# Mutating a minibinder against a DUF1488 protein

The lone tryptophan of the target, a DUF1488 domain-containing protein from Betaproteobacteria, lay on a strand at the binding site. Nearby were charged arginines and a loop offering a proline, a methionine and exposed backbone groups.

Target sequence: MSQPPFFHEASGTVRFWVEVEGQLVGASVGKETLHYRYRSTATDDEALDTYALHAQDIDDAVRRRVAQGSTEPVMLREFDLRHDAPRP

Starting minibinder, 91 residues: MLSRREIARILREYLLRRKELIPVKKAKEIVRDIRKYGGGESPKTAAREIVKESGEFSDLSEDAIDNFIDFFLIVAEGGFSEEEIRRFFRQ

All structures and binding effects described here were computed, and none was measured. Each mutant was compared with its parent, the best design up to that point. Mutations were always in the binder.

## Mutant 1

Asn67→Arg was paired with Glu84→Asp. Asn67, in helix 4, had hydrogen-bonded to target Arg65, Ser70 and the backbone of Thr71, Pro73 and Met75. Glu84, in helix 5, had formed a salt bridge with target Arg15.

Predicted affinity fell sharply, and no reliable binding mode emerged. A long arginine probably could not reproduce the compact amide's backbone bonds, although the pairing left the cause uncertain.

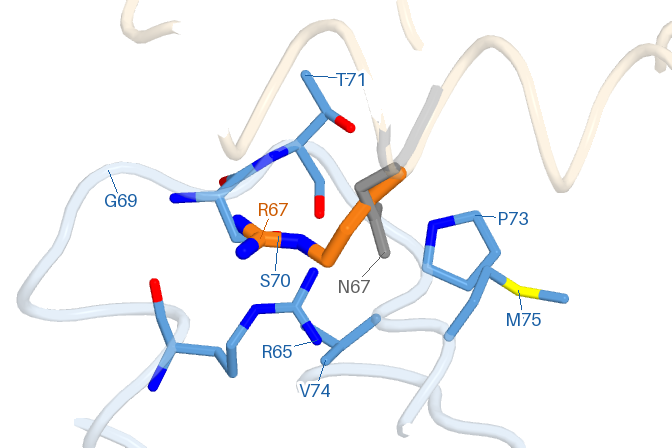
Asn67→Arg on the parent's pose, with the old side chain gray, the new one orange, and target residues including Thr71, Pro73 and Met75 blue. In every panel, a dashed line is a polar contact in that particular model; the text goes by what most predictions agree on, which may be fewer bonds.

## Mutant 2

This mutant combined Val24→Arg, Gly79→Glu and Phe88→Met. Val24, in helix 2, had no persistent target contact, while the loop residue Gly79 bonded through its backbone to target Arg15. Phe88, in helix 5, lay against target Trp17, Gly26, Ala27 and Pro73.

It came out far behind in the prediction and could not be placed with confidence. Losing the aromatic ring or the flexible glycine could each have been responsible.

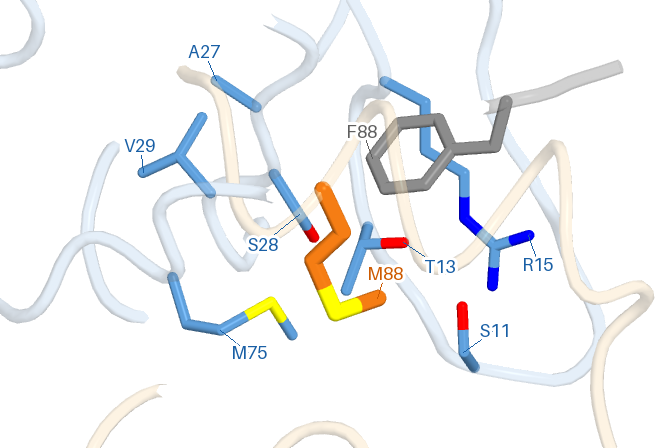
Phe88→Met on the parent's pose, with target Arg15, Ala27 and Met75.

## Mutant 3

Phe68→His, Glu84→Thr and Arg90→Trp came together. Phe68, in helix 4, had touched target Thr71, Glu84 had paired with target Arg15, and Arg90, near the chain's end, had no lasting partner.

The set was predicted to be strongly deleterious, leaving the complex poorly defined. Lost packing and a lost charge pair were both plausible causes.

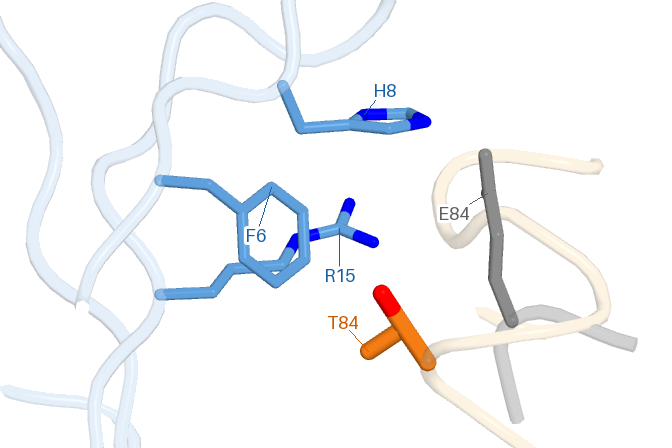
Glu84→Thr on the parent's pose, with target Phe6, His8 and Arg15.

## Mutant 4

Ala64→Leu accompanied Glu84→Lys and Phe89→Leu. Ala64, in helix 4, had rested on target Ser70 and bonded through its backbone to Thr71. In helix 5, Glu84 faced target Arg15 and Phe89 made no regular contact.

Predicted affinity dropped steeply, with no dependable geometry to inspect. Lysine may have repelled the target arginine, or leucine may have crowded the target loop.

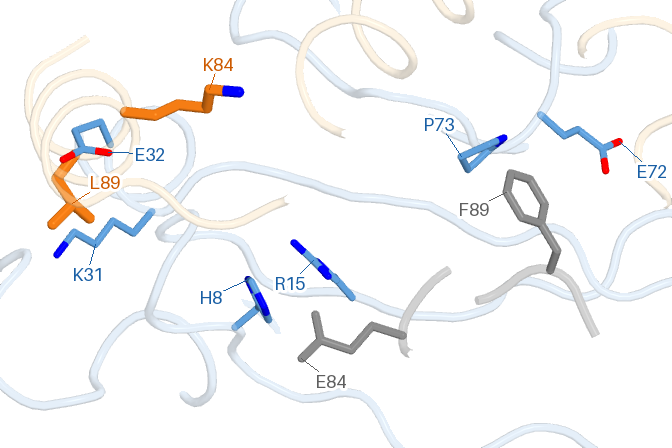
Glu84→Lys and Phe89→Leu on the parent's pose, with target His8, Arg15, Glu72 and Pro73.

## Mutant 5

Lys36→Arg changed a helix 2 residue with no stable target contact, and Gly79→Ala added a methyl group where the backbone met target Arg15.

The mutant came out behind in the prediction, and its placement was uncertain. Suspicion fell on position 79, the one known to contact the target.

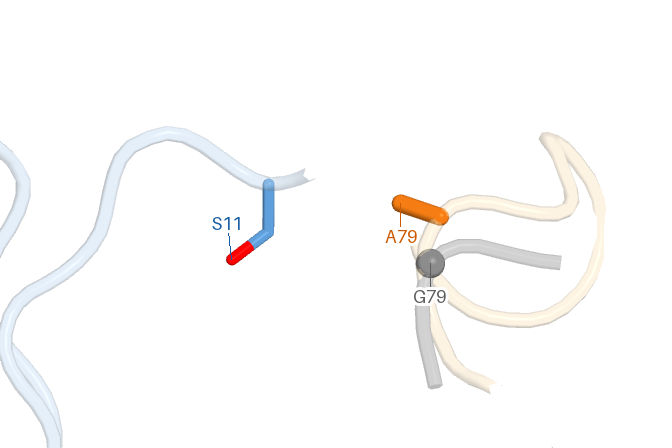
Gly79→Ala, with target Ser11.

## Mutant 6

Gly79→Ser alone altered the same backbone partner of target Arg15.

A large fall in predicted affinity followed, again without a trustworthy complex. Glutamate, alanine and serine here had all accompanied losses, suggesting that the loop needed a backbone conformation most accessible to glycine.

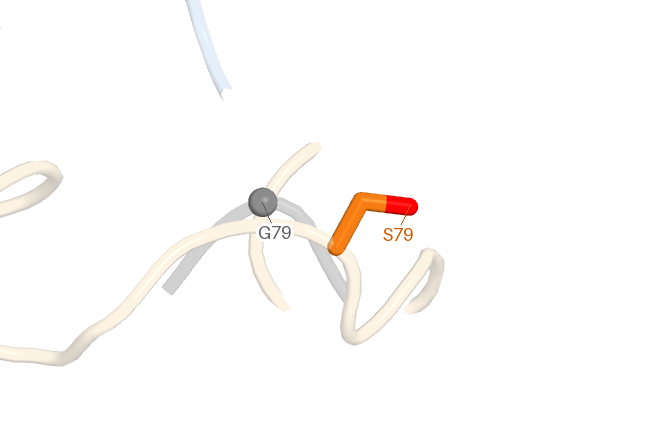
Gly79→Ser on the parent's pose, with no target residue near enough to draw.

## Mutant 7

Tyr14→Leu, Ile74→Ala and Glu84→Asp were combined. Tyr14, in helix 1, had no consistent target contact, Ile74 in helix 4 grazed target Met75, and Glu84 paired with target Arg15.

Predicted affinity rose greatly, and all three mutations passed into the new parent. Asp84 packed against target His8 and hydrogen-bonded to it, while Leu14 and Ala74 gained no partners. Binder Arg18 now reached target Thr71 and the Glu72 backbone, and binder Ser61 bonded to the backbone of target Gln68. Binder Leu15 and Ala64 loosened their hold on target Thr71, and Asn67 lost its bond to target Arg65.

The smaller side chains may have let the binder settle differently, but no single mutation could be credited. The presence of Asp84 here also pointed to Arg67 as the likelier problem in mutant 1.

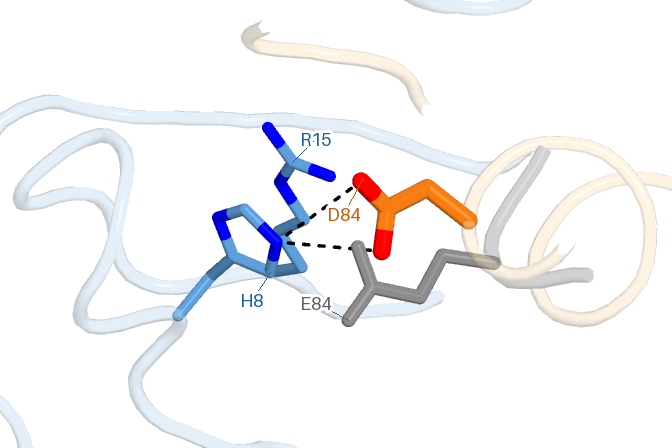
Glu84→Asp, with target His8 and Arg15.

## Mutant 8

Ser61→Thr added a methyl group to the loop residue that bonded to the backbone of target Gln68.

The mutation was predicted to be neutral and was not kept. Threonine made the same bond, presumably because it retained a hydroxyl group.

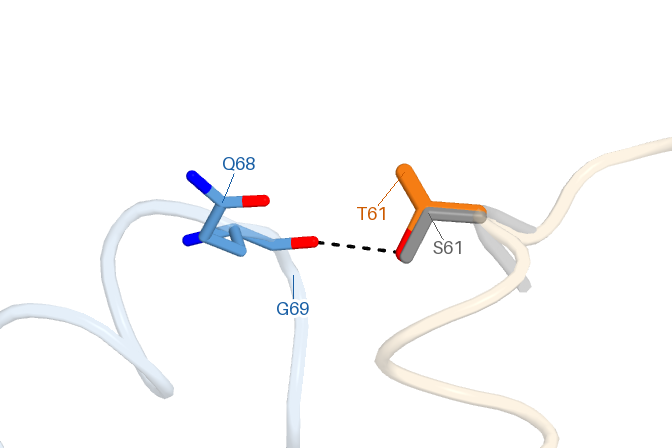
Ser61→Thr, with target Gln68 and Gly69.

## Mutant 9

Ala64→Ser placed a hydroxyl on a side chain that now rested against target Gly69.

Predicted affinity fell. Ser64 bonded to the target's Gly69 backbone and Thr71, and binder Asn67 gained bonds, but binder Ser61 and Asp63 lost contacts with target Gln68. The new bonds apparently did not repay that shift and the cost of taking a hydroxyl out of water.

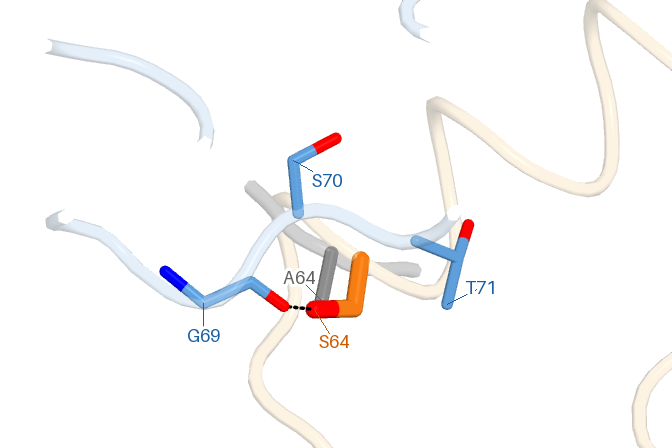
Ala64→Ser, with target Gly69, Ser70 and Thr71.

## Mutant 10

Arg87→Tyr and Phe88→Leu changed neighbors in helix 5. Arg87 had leaned on target Phe6, and Phe88 had covered target Arg15, Trp17, Gly26, Ala27 and Pro73.

The pair came out behind in the prediction. Tyr87 reached target Gln3 and Trp17, but Leu88 retained only Trp17 and Pro73. Reduced coverage of this patch was a likely cause, though neither mutation was tested alone.

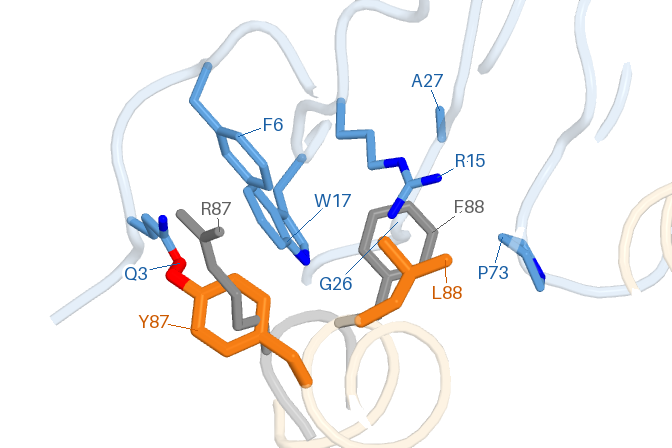
Phe88→Leu and Arg87→Tyr, with target Gln3, Phe6, Trp17 and Pro73.

## Mutant 11

Ala74→Arg put a long, charged side chain where alanine had only brushed target Met75.

The change was predicted to be highly deleterious. Arg74 packed against that methionine and binder Asn67 gained bonds, yet binder Ser61 and Asp63 again lost their contacts with target Gln68. Accommodating bulk and charge beside a nonpolar residue may have displaced helix 4.

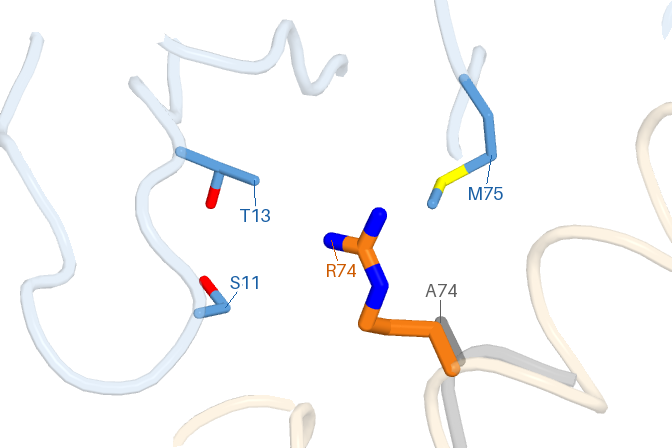
Ala74→Arg, with target Ser11, Thr13 and Met75.

## Mutant 12

Ser61→Asn, Asp84→Ile and Phe88→Met replaced the respective partners of target Gln68, His8 and the Trp17 patch.

The mutant finished far behind in the prediction, with no settled binding mode. Removing both a carboxylate and an aromatic ring probably undermined helix 5's contacts, though Asn61 may have contributed.

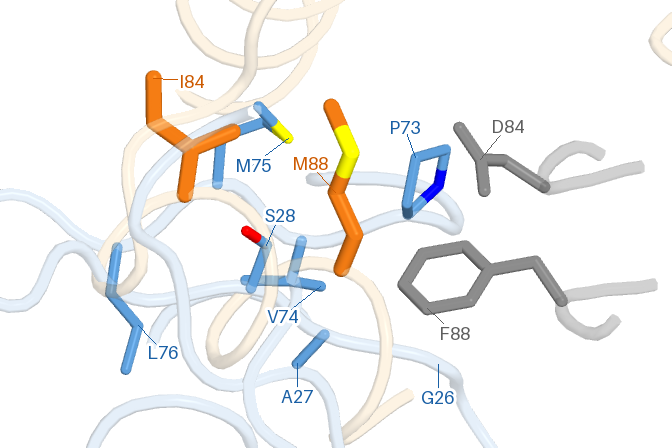
Phe88→Met and Asp84→Ile on the parent's pose, with target Gly26, Ala27, Pro73 and Met75.

## Mutant 13

Arg18→Asn was joined by Asn67→Tyr. From a loop, Arg18 had engaged target Thr71 and Glu72, while Asn67 bonded to the backbone of target Thr71, Pro73 and Met75.

Predicted affinity fell heavily, and new contacts could not be assigned. Tyrosine, like arginine earlier, seemed too large for the amide's place, and Asn18 may have been too short to reach the target.

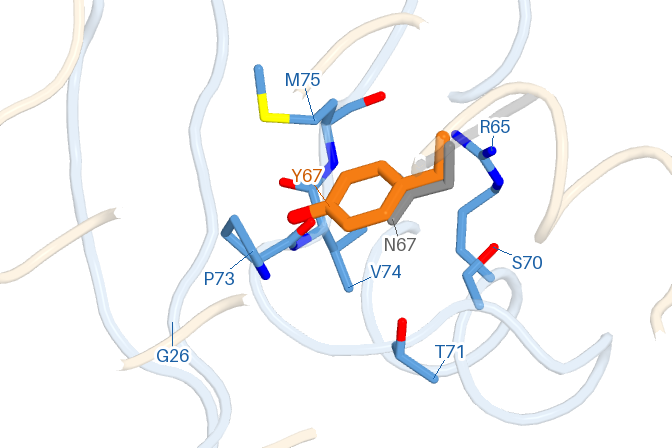
Asn67→Tyr on the parent's pose, with target Ser70, Thr71, Pro73 and Met75.

## Mutant 14

This mutant carried Leu15→His, Phe88→Tyr and Phe89→Asp. Leu15, in helix 1, had skimmed target Thr71, Phe88 occupied the target's Trp17 patch, and Phe89 now lay against target Glu72 and Pro73.

The combination was predicted to be severely deleterious and gave no convincing complex. Each mutation made a nonpolar side chain more polar, which could have made burial less favorable.

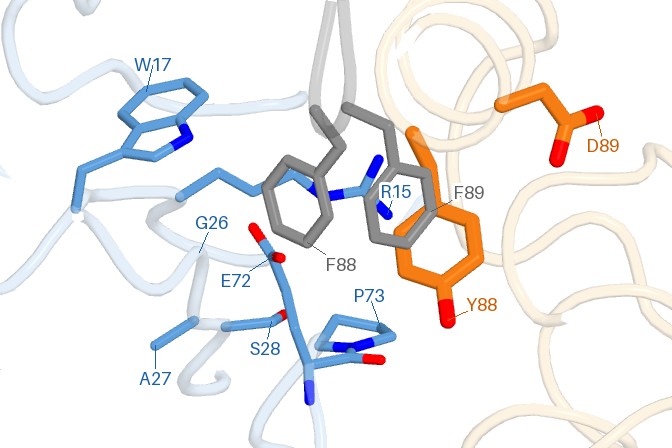
Phe88→Tyr and Phe89→Asp on the parent's pose, with target Trp17, Ala27, Glu72 and Pro73.

## Mutant 15

Leu15→Tyr alone replaced the leucine that lightly touched target Thr71.

The mutant came out ahead in the prediction and became the parent. Tyr15 made only the same glancing contact, so the contacts did not explain the gain.

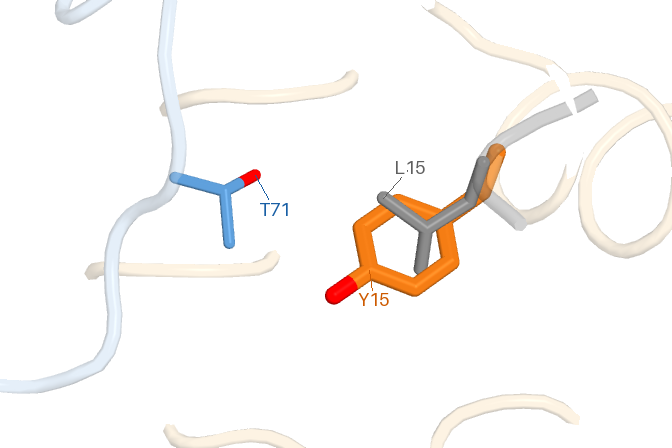
Leu15→Tyr, with target Thr71.

## Mutant 16

Lys19→Asn, Phe80→Gln and Phe89→Trp were made together. Of the loop residues, Lys19 had no steady partner, whereas Phe80 lay across target Arg15, Pro73 and Met75. Phe89 touched target Glu72 and Pro73.

Predicted affinity fell far below the parent's, and the binder's position was unresolved. Glutamine may have sacrificed nonpolar packing, or tryptophan may have been too bulky.

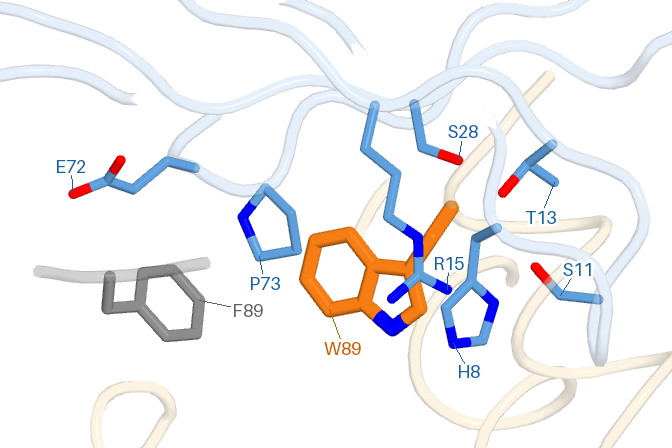
Phe89→Trp on the parent's pose, with target Arg15, Glu72 and Pro73.

## Mutant 17

Ser61→Thr returned alongside Ser81→Asp. Ser61 had bonded to the backbone of target Gln68, while Ser81, in the loop before helix 5, had no sustained target contact.

The pair was predicted to be beneficial, and both were kept. Thr61 preserved the bond, Asp81 found no partner, and binder Arg87 lost a bond to target Gln3, so the contacts offered no explanation. Aspartate might have stabilized the start of helix 5, but Thr61 had been neutral in a different parent, leaving the credit uncertain.

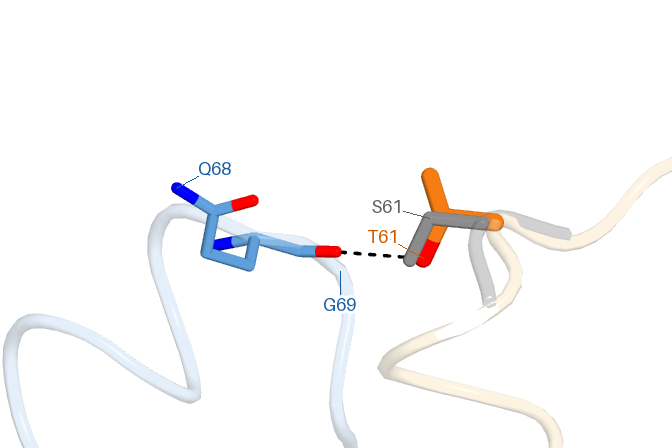
Ser61→Thr, with target Gln68 and Gly69.

## The resulting design and the target's preferences

Mutant 17 was the best design overall, far ahead of the start in the prediction. It carried Tyr14→Leu, Leu15→Tyr, Ser61→Thr, Ile74→Ala, Ser81→Asp and Glu84→Asp, and its interface was modelled with confidence.

Final sequence: MLSRREIARILRELYLRRKELIPVKKAKEIVRDIRKYGGGESPKTAAREIVKESGEFSDLTEDAIDNFIDFFLAVAEGGFDEEDIRRFFRQ

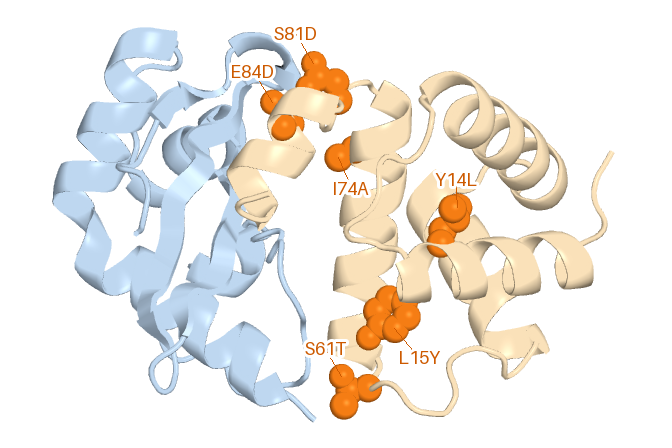
The final complex, with the target pale blue, the binder pale orange and side chains that differ from the start as orange spheres.

The predictions favored an aromatic binder surface, with Phe88 on the target's Trp17 patch and Phe71, Phe80 and Phe89 around target Pro73. They also favored a compact amide at binder position 67 for the target loop's backbone, and a hydroxyl at 61 for the backbone of target Gln68. Acidic residues complemented the target's arginines in the final model: Asp84 met target Arg15 and His8, while Asp63 and Asp66, neither of them varied, paired with target Arg77, and Asp63 also with Arg65.

Elsewhere in the binder, the predictions preferred glycine at 79, alanine at 64 and 74, and tyrosine at 15. Single mutations argued against serine at 64 or 79 and arginine at 74. Combined mutations argued, less directly, against bulky residues at 67, loss of the acid at 84, and replacement of the interface phenylalanines.